The target is a fibronectin type-III domain-containing protein from Euteleosteomorpha.

Target sequence: MDPPKEMTVSYATEDSVTISWLRPFAPFDYYKMSCQSARGPVDSVVIDNNVTNYTLSSLHSATEYEINLNAVRGSQESKSITTSVFTGLTSDPLLSFLTPYDPVLPQL

Starting nanobody, numbered sequentially along the chain: EVQLVESGGGVVQPGGSLRLSCVASRIIFSRTIMAWYRQTPGNQRDWLATIGNSGRTYYADSVKGRFTVSRDNAKNTVYLQMNSLRPEDTALYYCRDDNYYYWGQGTLVTVSS

Computed backbone of the complex, before any changes:
């Protein structure tokens, strides 16, 4: 059972990341995506087998996350592919010491 | 560390029902995918059902229509409702967390006439 292919970060904000990938060749039931910051818990989501992108939301700003993705068929799981992503700085003026003079959010 | 505790196993006649429970601790349960497996002596653990964090469910063909997995995130608990039990359902039943791959201790189900 082959894993997903070519996982990349297509977009990131201060509290979300959008991940893109290519579908595996073998049949499967769903994707499992997990994310974890250095000392944070692992969070996992089930993703329908008919999509090749997903947006993780409610992430902490200015934080590096490890993202893992694999395919699942019944009891069988593919190997995971992994990427790292960095969320941007907050754009909220009440929470940012770089505002009001920093009008640009970093892109990943 | 993650702890998973199964309960609700017992002896039941063919055609009967049981409800298994698995209480999880030391995890963010609402962000965890959970699964049920069973094992007979000398065999690998067989997957039965999976429930995602949003409540989506998946079943092995052997139990589809007879078993129902559900979760109560307020109680950190996943359930397996087993109906129309058969002698071949006799096994040790495990829950597993699919985030960290921890297992419970298992709960024994015996289906005998």
């Amino acid at each position: 059972m082959d894993p997903p292919k070519e996982m990349t970060v297509s977009y990131a904000t201060e509290d979300s990341v959008t991940i893109s990938w290519l579908r595996p060749f073998a049949p499967f039931d769903y994707y499992k995506m997990s994310c974890q910051s250095a000392r944070g818990p692992v969070d996992s989501v089930v993703i329908d087998n008919n999509v090749t992108n997903y947006t993780l939301s409610s992430l902490h700003s200015a934080t590096e996350y490890e993202i893992n993705l694999n395919a699942v068929r019944g009891s069988q799981e593919s190997k995971s592919i992994t990427t790292s992503v960095f969320t941007g700085l907050t754009s909220d003026p009440l929470l940012s010491f770089l505002t009001p003079y920093d009008p640009v959010l970093p892109q990943l | 560390e993650v702890q998973l505790v199964e309960s609700g196993g017992g002896v039941v006649q063919p055609g009967g029902s049981l409800r298994l429970s698995c209480v999880a601790s030391r995890i963010i349960f609402s962000r965890t995918i959970m699964a049920w497996y069973r094992q007979t002596p000398g065999n690998q653990r067989d997957w039965l059902a999976t429930i995602g964090n949003s409540g989506r469910t998946y079943y092995a063909d052997s139990v589809k229509g007879r078993f129902t997995v559900s979760r109560d995130n307020a109680k950190n608990t996943v359930y397996l409702q087993m109906n129309s039990l058969r002698p071949e359902d006799t096994a040790l039943y495990y829950c597993r967390d699919d985030n960290y791959y921890y297992w419970g201790q298992g709960t024994l189900v015996t289906v005998s006439s």

Every structure and outcome here is computed, and no binding has been measured.

## Round 1: Y100A

With Y100A, engagement with the target likely fades. Tyr100, in the binder's CDR3, rests against the target's loop residue Val42 and hydrogen-bonds to its backbone. Alanine has neither the ring nor the hydroxyl to do this, and the variant has no reliably predicted binding mode. The starting sequence remains the working design.

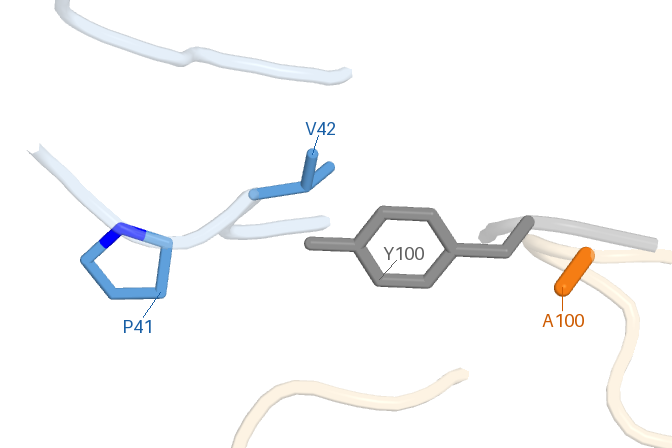
Y100A near the target's Pro41 and Val42, with the old side chain in gray, the new one in orange and target residues in blue. These views use one predicted model apiece and draw its polar contacts as dashes; the text follows the consensus of the predictions, so the two can differ.

## Round 2: Y100F

Under Y100F, interaction with the target is predicted to be strongly disfavoured. Phenylalanine keeps the ring and removes only the hydroxyl, yet the complex cannot be placed with confidence. This suggests that the hydrogen bond to the target's Val42 backbone matters, and that a greasy contact alone is insufficient. Tyr100 stays.

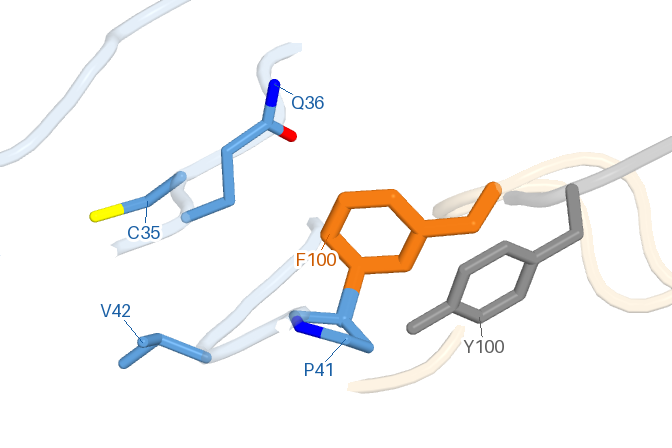
Y100F with the target's Cys35, Gln36, Pro41 and Val42.

## Round 3: R56H

R56H is predicted to weaken binding. Arg56, in the binder's CDR2, forms a salt bridge with the target's Asp48, whereas the shorter, mostly neutral histidine makes no lasting contact. The binder's Tyr58 picks up a hydrogen bond to Asp48, but that apparently does not compensate for leaving position 56 idle. The change is dropped.

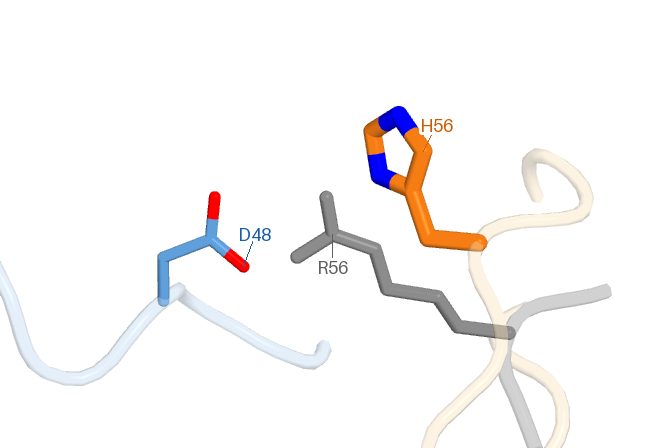
R56H and the target's Asp48.

## Round 4: Y58T

The Y58T variant's engagement likely falls sharply. The binder's Tyr58, also in CDR2, lies against Tyr30 and Val46, both on target strands. Threonine is probably too small to cover this aromatic and aliphatic patch, and no dependable docked arrangement emerges. The working design keeps its tyrosine.

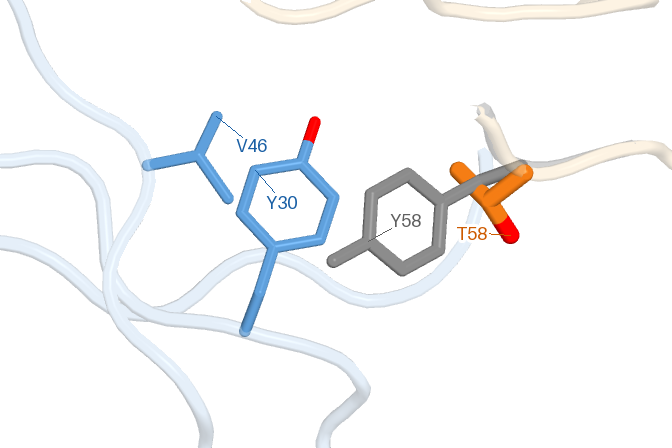
Y58T laid onto the earlier design's pose, with the target's Tyr30 and Val46.

## Round 5: Y100W

Interaction is expected to be heavily disfavoured under Y100W, so it is set aside. The binder's placement becomes uncertain. Tryptophan can donate a hydrogen bond, but from a different spot on a bulkier ring, so it plausibly cannot reproduce tyrosine's fit against the target's Val42. The contacts do not explain why both aromatic replacements fare worse than alanine.

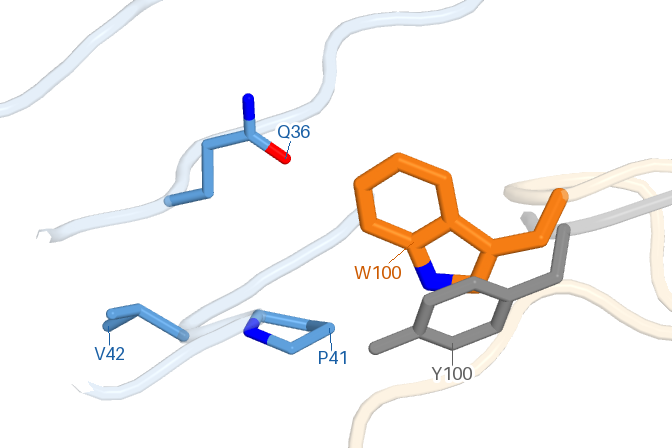
Y100W beside the target's Gln36, Pro41 and Val42.

## Round 6: G52F

G52F is predicted to weaken binding greatly. Gly52, in the binder's CDR2, only grazes the target's Val46, which can look like an invitation to fill a gap. With phenylalanine there, however, no convincing complex is modelled. The likely reading is that glycine lets the loop approach the strand closely, leaving no room for a ring. Gly52 is retained.

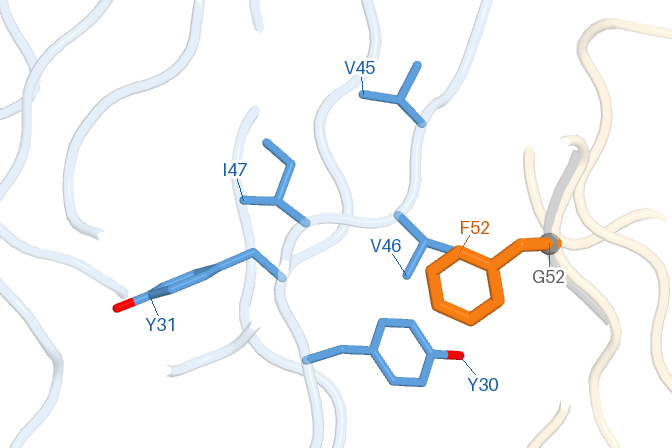
G52F superimposed on the earlier design's pose, among the target's Tyr30, Tyr31, Val45, Val46 and Ile47.

## Round 7: I28T

With I28T, engagement likely intensifies, and this variant becomes the working design. Ile28, in the binder's CDR1, leans on the target's loop residue Pro41, while the smaller, more polar threonine only brushes it. The binder also loses Asn53's hydrogen bond to the target's Ser44 backbone and Asn99's packing against Val42.

These losses do not explain the gain. They do suggest that a large hydrophobic side chain at position 28 is dispensable.

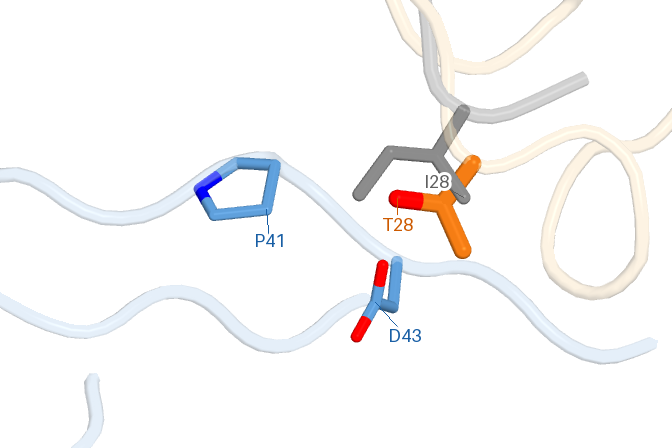
I28T next to the target's Pro41 and Asp43.

## Round 8: Y58S

Under Y58S, the predicted interaction is strongly disfavoured. In the working design, the binder's Tyr58 spans the target's Asp29 as well as Tyr30 and Val46. Serine offers a hydroxyl but almost no packing surface, and the binding mode becomes unreliable. As with threonine, the missing ring is the probable cause, and Tyr58 stays.

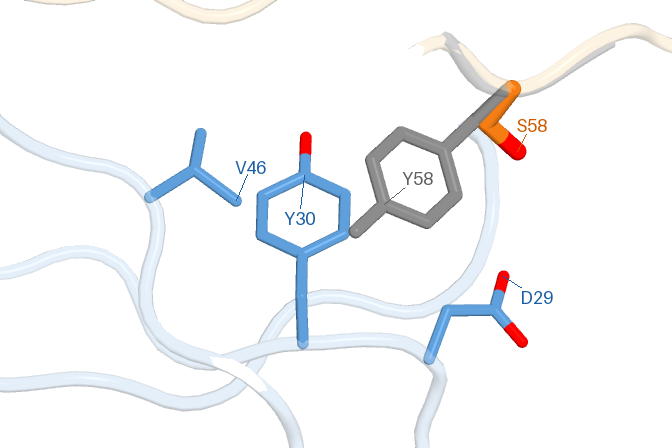
Y58S overlaid on the earlier design's pose, with the target's Asp29, Tyr30 and Val46.

## Round 9: Y101N

Y101N is predicted to weaken binding severely and is discarded. The binder's Tyr101, in CDR3, hydrogen-bonds to the target's Lys32 and Glu77 and also lies against Glu77. Asparagine is polar but much shorter, so it probably cannot link this strand lysine and loop glutamate. The variant has no well-supported position on the target.

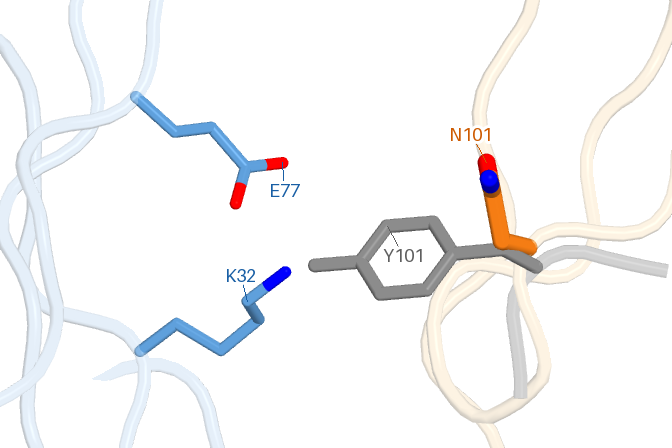
Y101N with the target's Lys32 and Glu77.

## Round 10: I33S

The I33S variant's engagement likely fades a great deal. Ile33, in the binder's CDR1, nestles against the target's strand residues Lys32, Ser44, Val45 and Val46. Serine keeps only faint contact with Ser44 and Val46.

Elsewhere, the binder's Trp47 gains a backbone hydrogen bond to the target's Ser75, and its Thr50 both contacts and hydrogen-bonds to Tyr30. These additions apparently cannot replace the lost nonpolar packing, so Ile33 is kept.

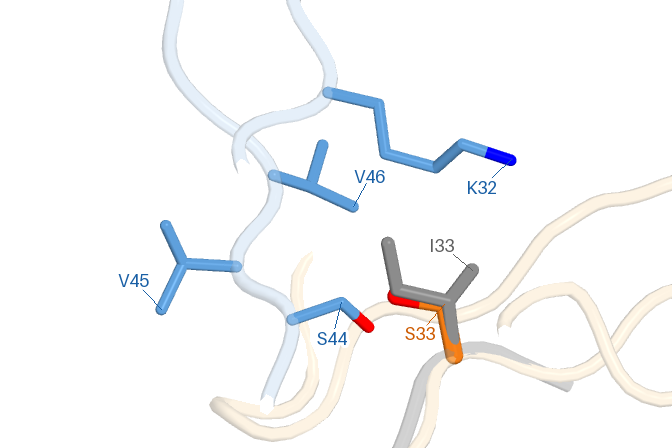
I33S facing the target's Lys32, Ser44, Val45 and Val46.

## Round 11: Y101F

Interaction is computed to be strongly disfavoured under Y101F. Phenylalanine could still lie against the target's Glu77, but its side chain cannot hydrogen-bond to that residue or to Lys32, and no trustworthy complex results. Together with the asparagine variant, this suggests that the position needs both the ring's reach and a polar tip. Tyr101 remains.

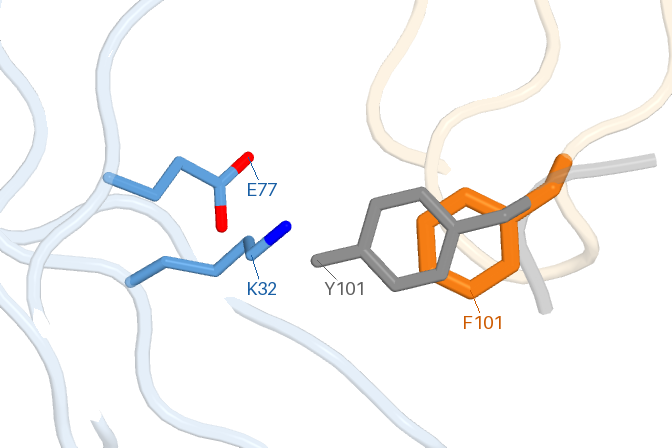
Y101F near the target's Lys32 and Glu77.

## Round 12: I33M

I33M is predicted to weaken binding considerably, and it is not carried forward. Methionine is hydrophobic like isoleucine, but it is longer, unbranched and more flexible, and the binder's placement is left in doubt. Since serine also fares badly, the target's surface around Lys32 and Ser44 to Val46 seems to need a compact nonpolar shape.

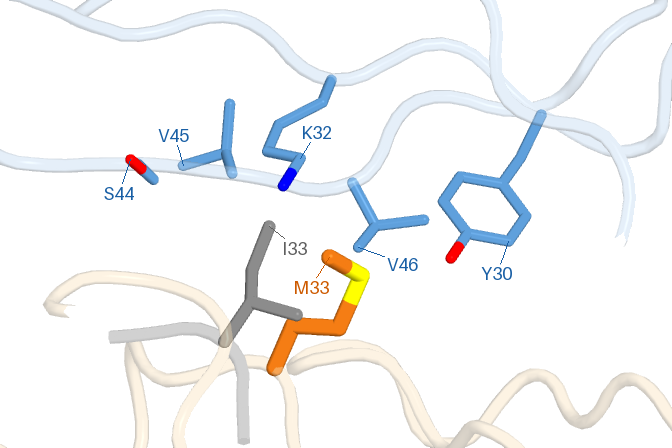
I33M among the target's Tyr30, Lys32, Ser44, Val45 and Val46.

## Round 13: Y58D

With Y58D, engagement likely drops steeply. Aspartate removes the ring that covers the target's Tyr30 and Val46, and no credible binding mode is found. Its negative charge may also be unwelcome beside the target's Asp29, although neutral serine and threonine show that repulsion is not needed to explain the result. Tyr58 is again retained.

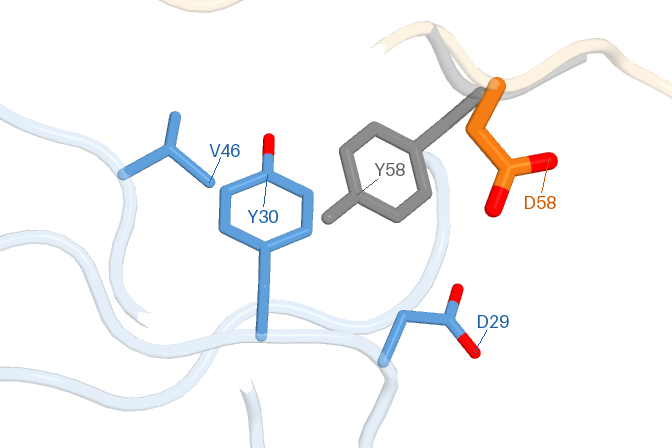
Y58D placed on the earlier design's pose, with the target's Asp29, Tyr30 and Val46.

## Round 14: G52V

Under G52V, interaction is expected to be strongly disfavoured. Valine makes fuller contact with the target's Val46 than glycine does, but the binder's Tyr58 loses that same residue. Its Asn53 also comes off Val45, and its Arg31 loses a backbone-to-backbone hydrogen bond with Ser44.

The added side chain seems to wedge the surfaces apart, which fits the phenylalanine result and shows how a new contact can cost its neighbours theirs. Gly52 stays.

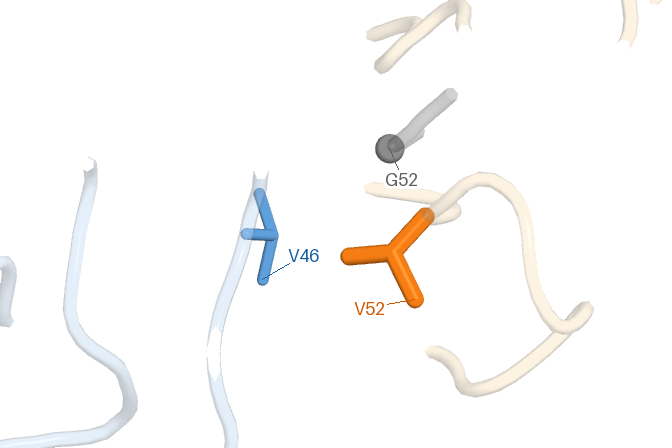
G52V against the target's Val46.

## Round 15: N99Q

N99Q is predicted to weaken binding substantially. Asn99, in the binder's CDR3, hydrogen-bonds to the target's Ser44 and to the backbone of Val42. Glutamine carries the same amide one carbon further out, which probably spoils the geometry of those bonds. The modelled complex is no longer dependable, and the working design keeps asparagine.

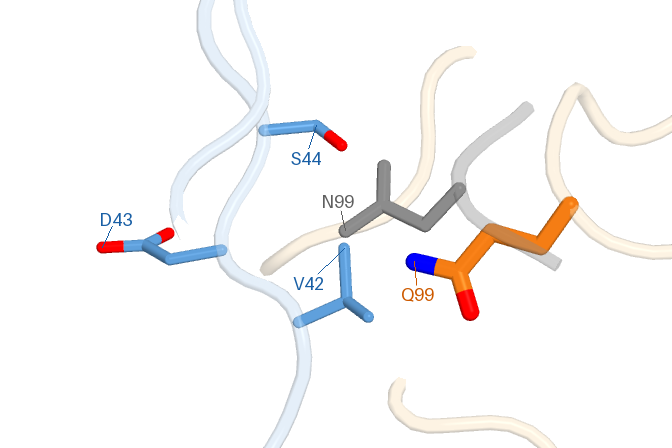
N99Q alongside the target's Val42, Asp43 and Ser44.

## Round 16: R56Q

The R56Q variant's engagement likely intensifies greatly, making it the new working design, with Thr28 carried along. The binder's Arg56 bridges to the target's Asp48 in the starting design, but has no steady partner in the I28T background. Glutamine settles against the target's Val46 and hydrogen-bonds to its backbone, and the binder's Asn53 gains a bond to that backbone too.

A flexible, neutral amide suits an exposed strand edge, where backbone groups are available for pairing. Histidine makes no such contact in its earlier test, so the benefit plausibly comes from glutamine's fit rather than simply from removing a charge.

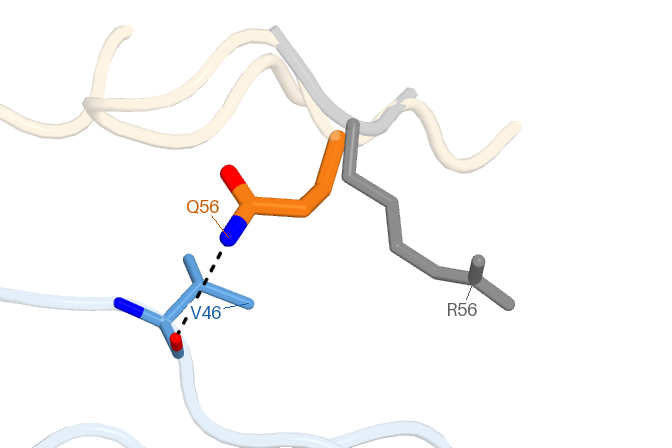
R56Q at the target's Val46.

## Round 17: T32P

Under T32P, the predicted interaction is disfavoured. Thr32, in the binder's CDR1, only skims the target's Ser44, and proline makes no consistent contact. The neighbouring Arg31 loses its packing against the target's Asp43 and its backbone hydrogen bond with Ser44, while the binder's Phe29 comes to rest on Pro41 and Asp43. Proline's rigid backbone probably reshapes the loop, making a poor trade. Thr32 is kept.

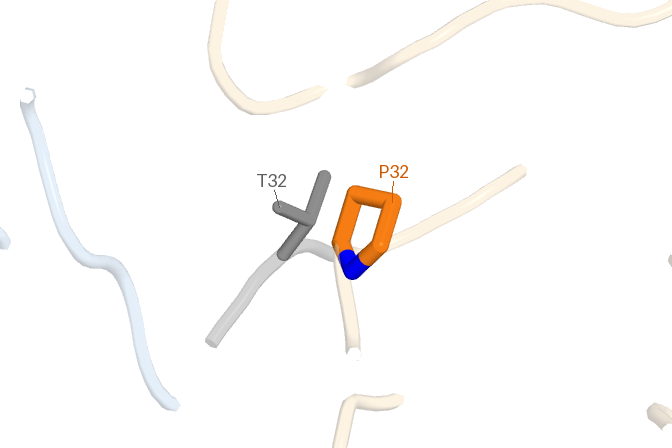
T32P, with no target residue close enough to be drawn.

## The final design

The best design overall combines I28T and R56Q. It is predicted to bind much better than the starting nanobody, with a confidently modelled interface.

Final sequence: EVQLVESGGGVVQPGGSLRLSCVASRITFSRTIMAWYRQTPGNQRDWLATIGNSGQTYYADSVKGRFTVSRDNAKNTVYLQMNSLRPEDTALYYCRDDNYYYWGQGTLVTVSS

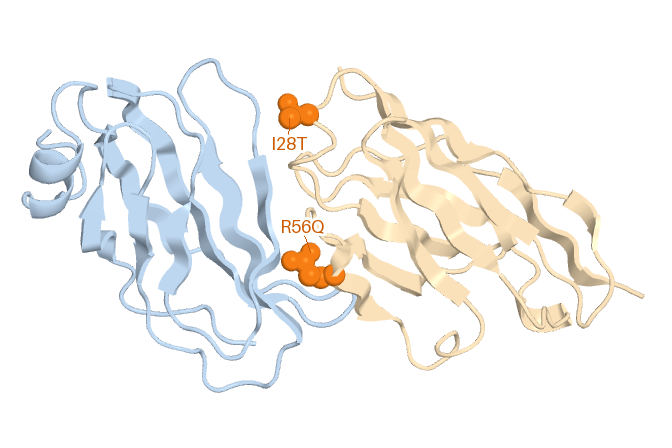
The whole final complex, with the target in pale blue, the binder in pale orange and the side chains that differ from the start as orange spheres.

## What this target wants

The predictions favour a binder that follows the target's stretch from Val42 to Val46, combining hydrogen bonds to its backbone with close packing. In CDR3, that means asparagine at 99 and tyrosine at 100 for the Val42 backbone, with tyrosine at 101 linking the target's Lys32 and Glu77. In CDR2, it means amides at 53 and 56 for the Val46 backbone, glycine at 52 to allow a close approach, and tyrosine at 58 to cover Tyr30 and Val46. CDR1 supplies a compact, branched isoleucine at 33, while threonine is preferred to isoleucine at 28.

The binder's Arg31 and Arg96 form salt bridges with the target's Asp43 and Glu77, and its framework residues Tyr37 and Trp47 rest on the loop around Ser75. These positions are never varied, so their preferences remain untested.

The predictions argue against adding bulk at 52, shrinking 58, removing the hydroxyl at 100 or 101, and putting proline at 32. Even similar-looking replacements at 33 and 99 are disfavoured. The largest predicted gain comes from giving an idle position a side chain that reaches the target's backbone while leaving the neighbouring contacts intact.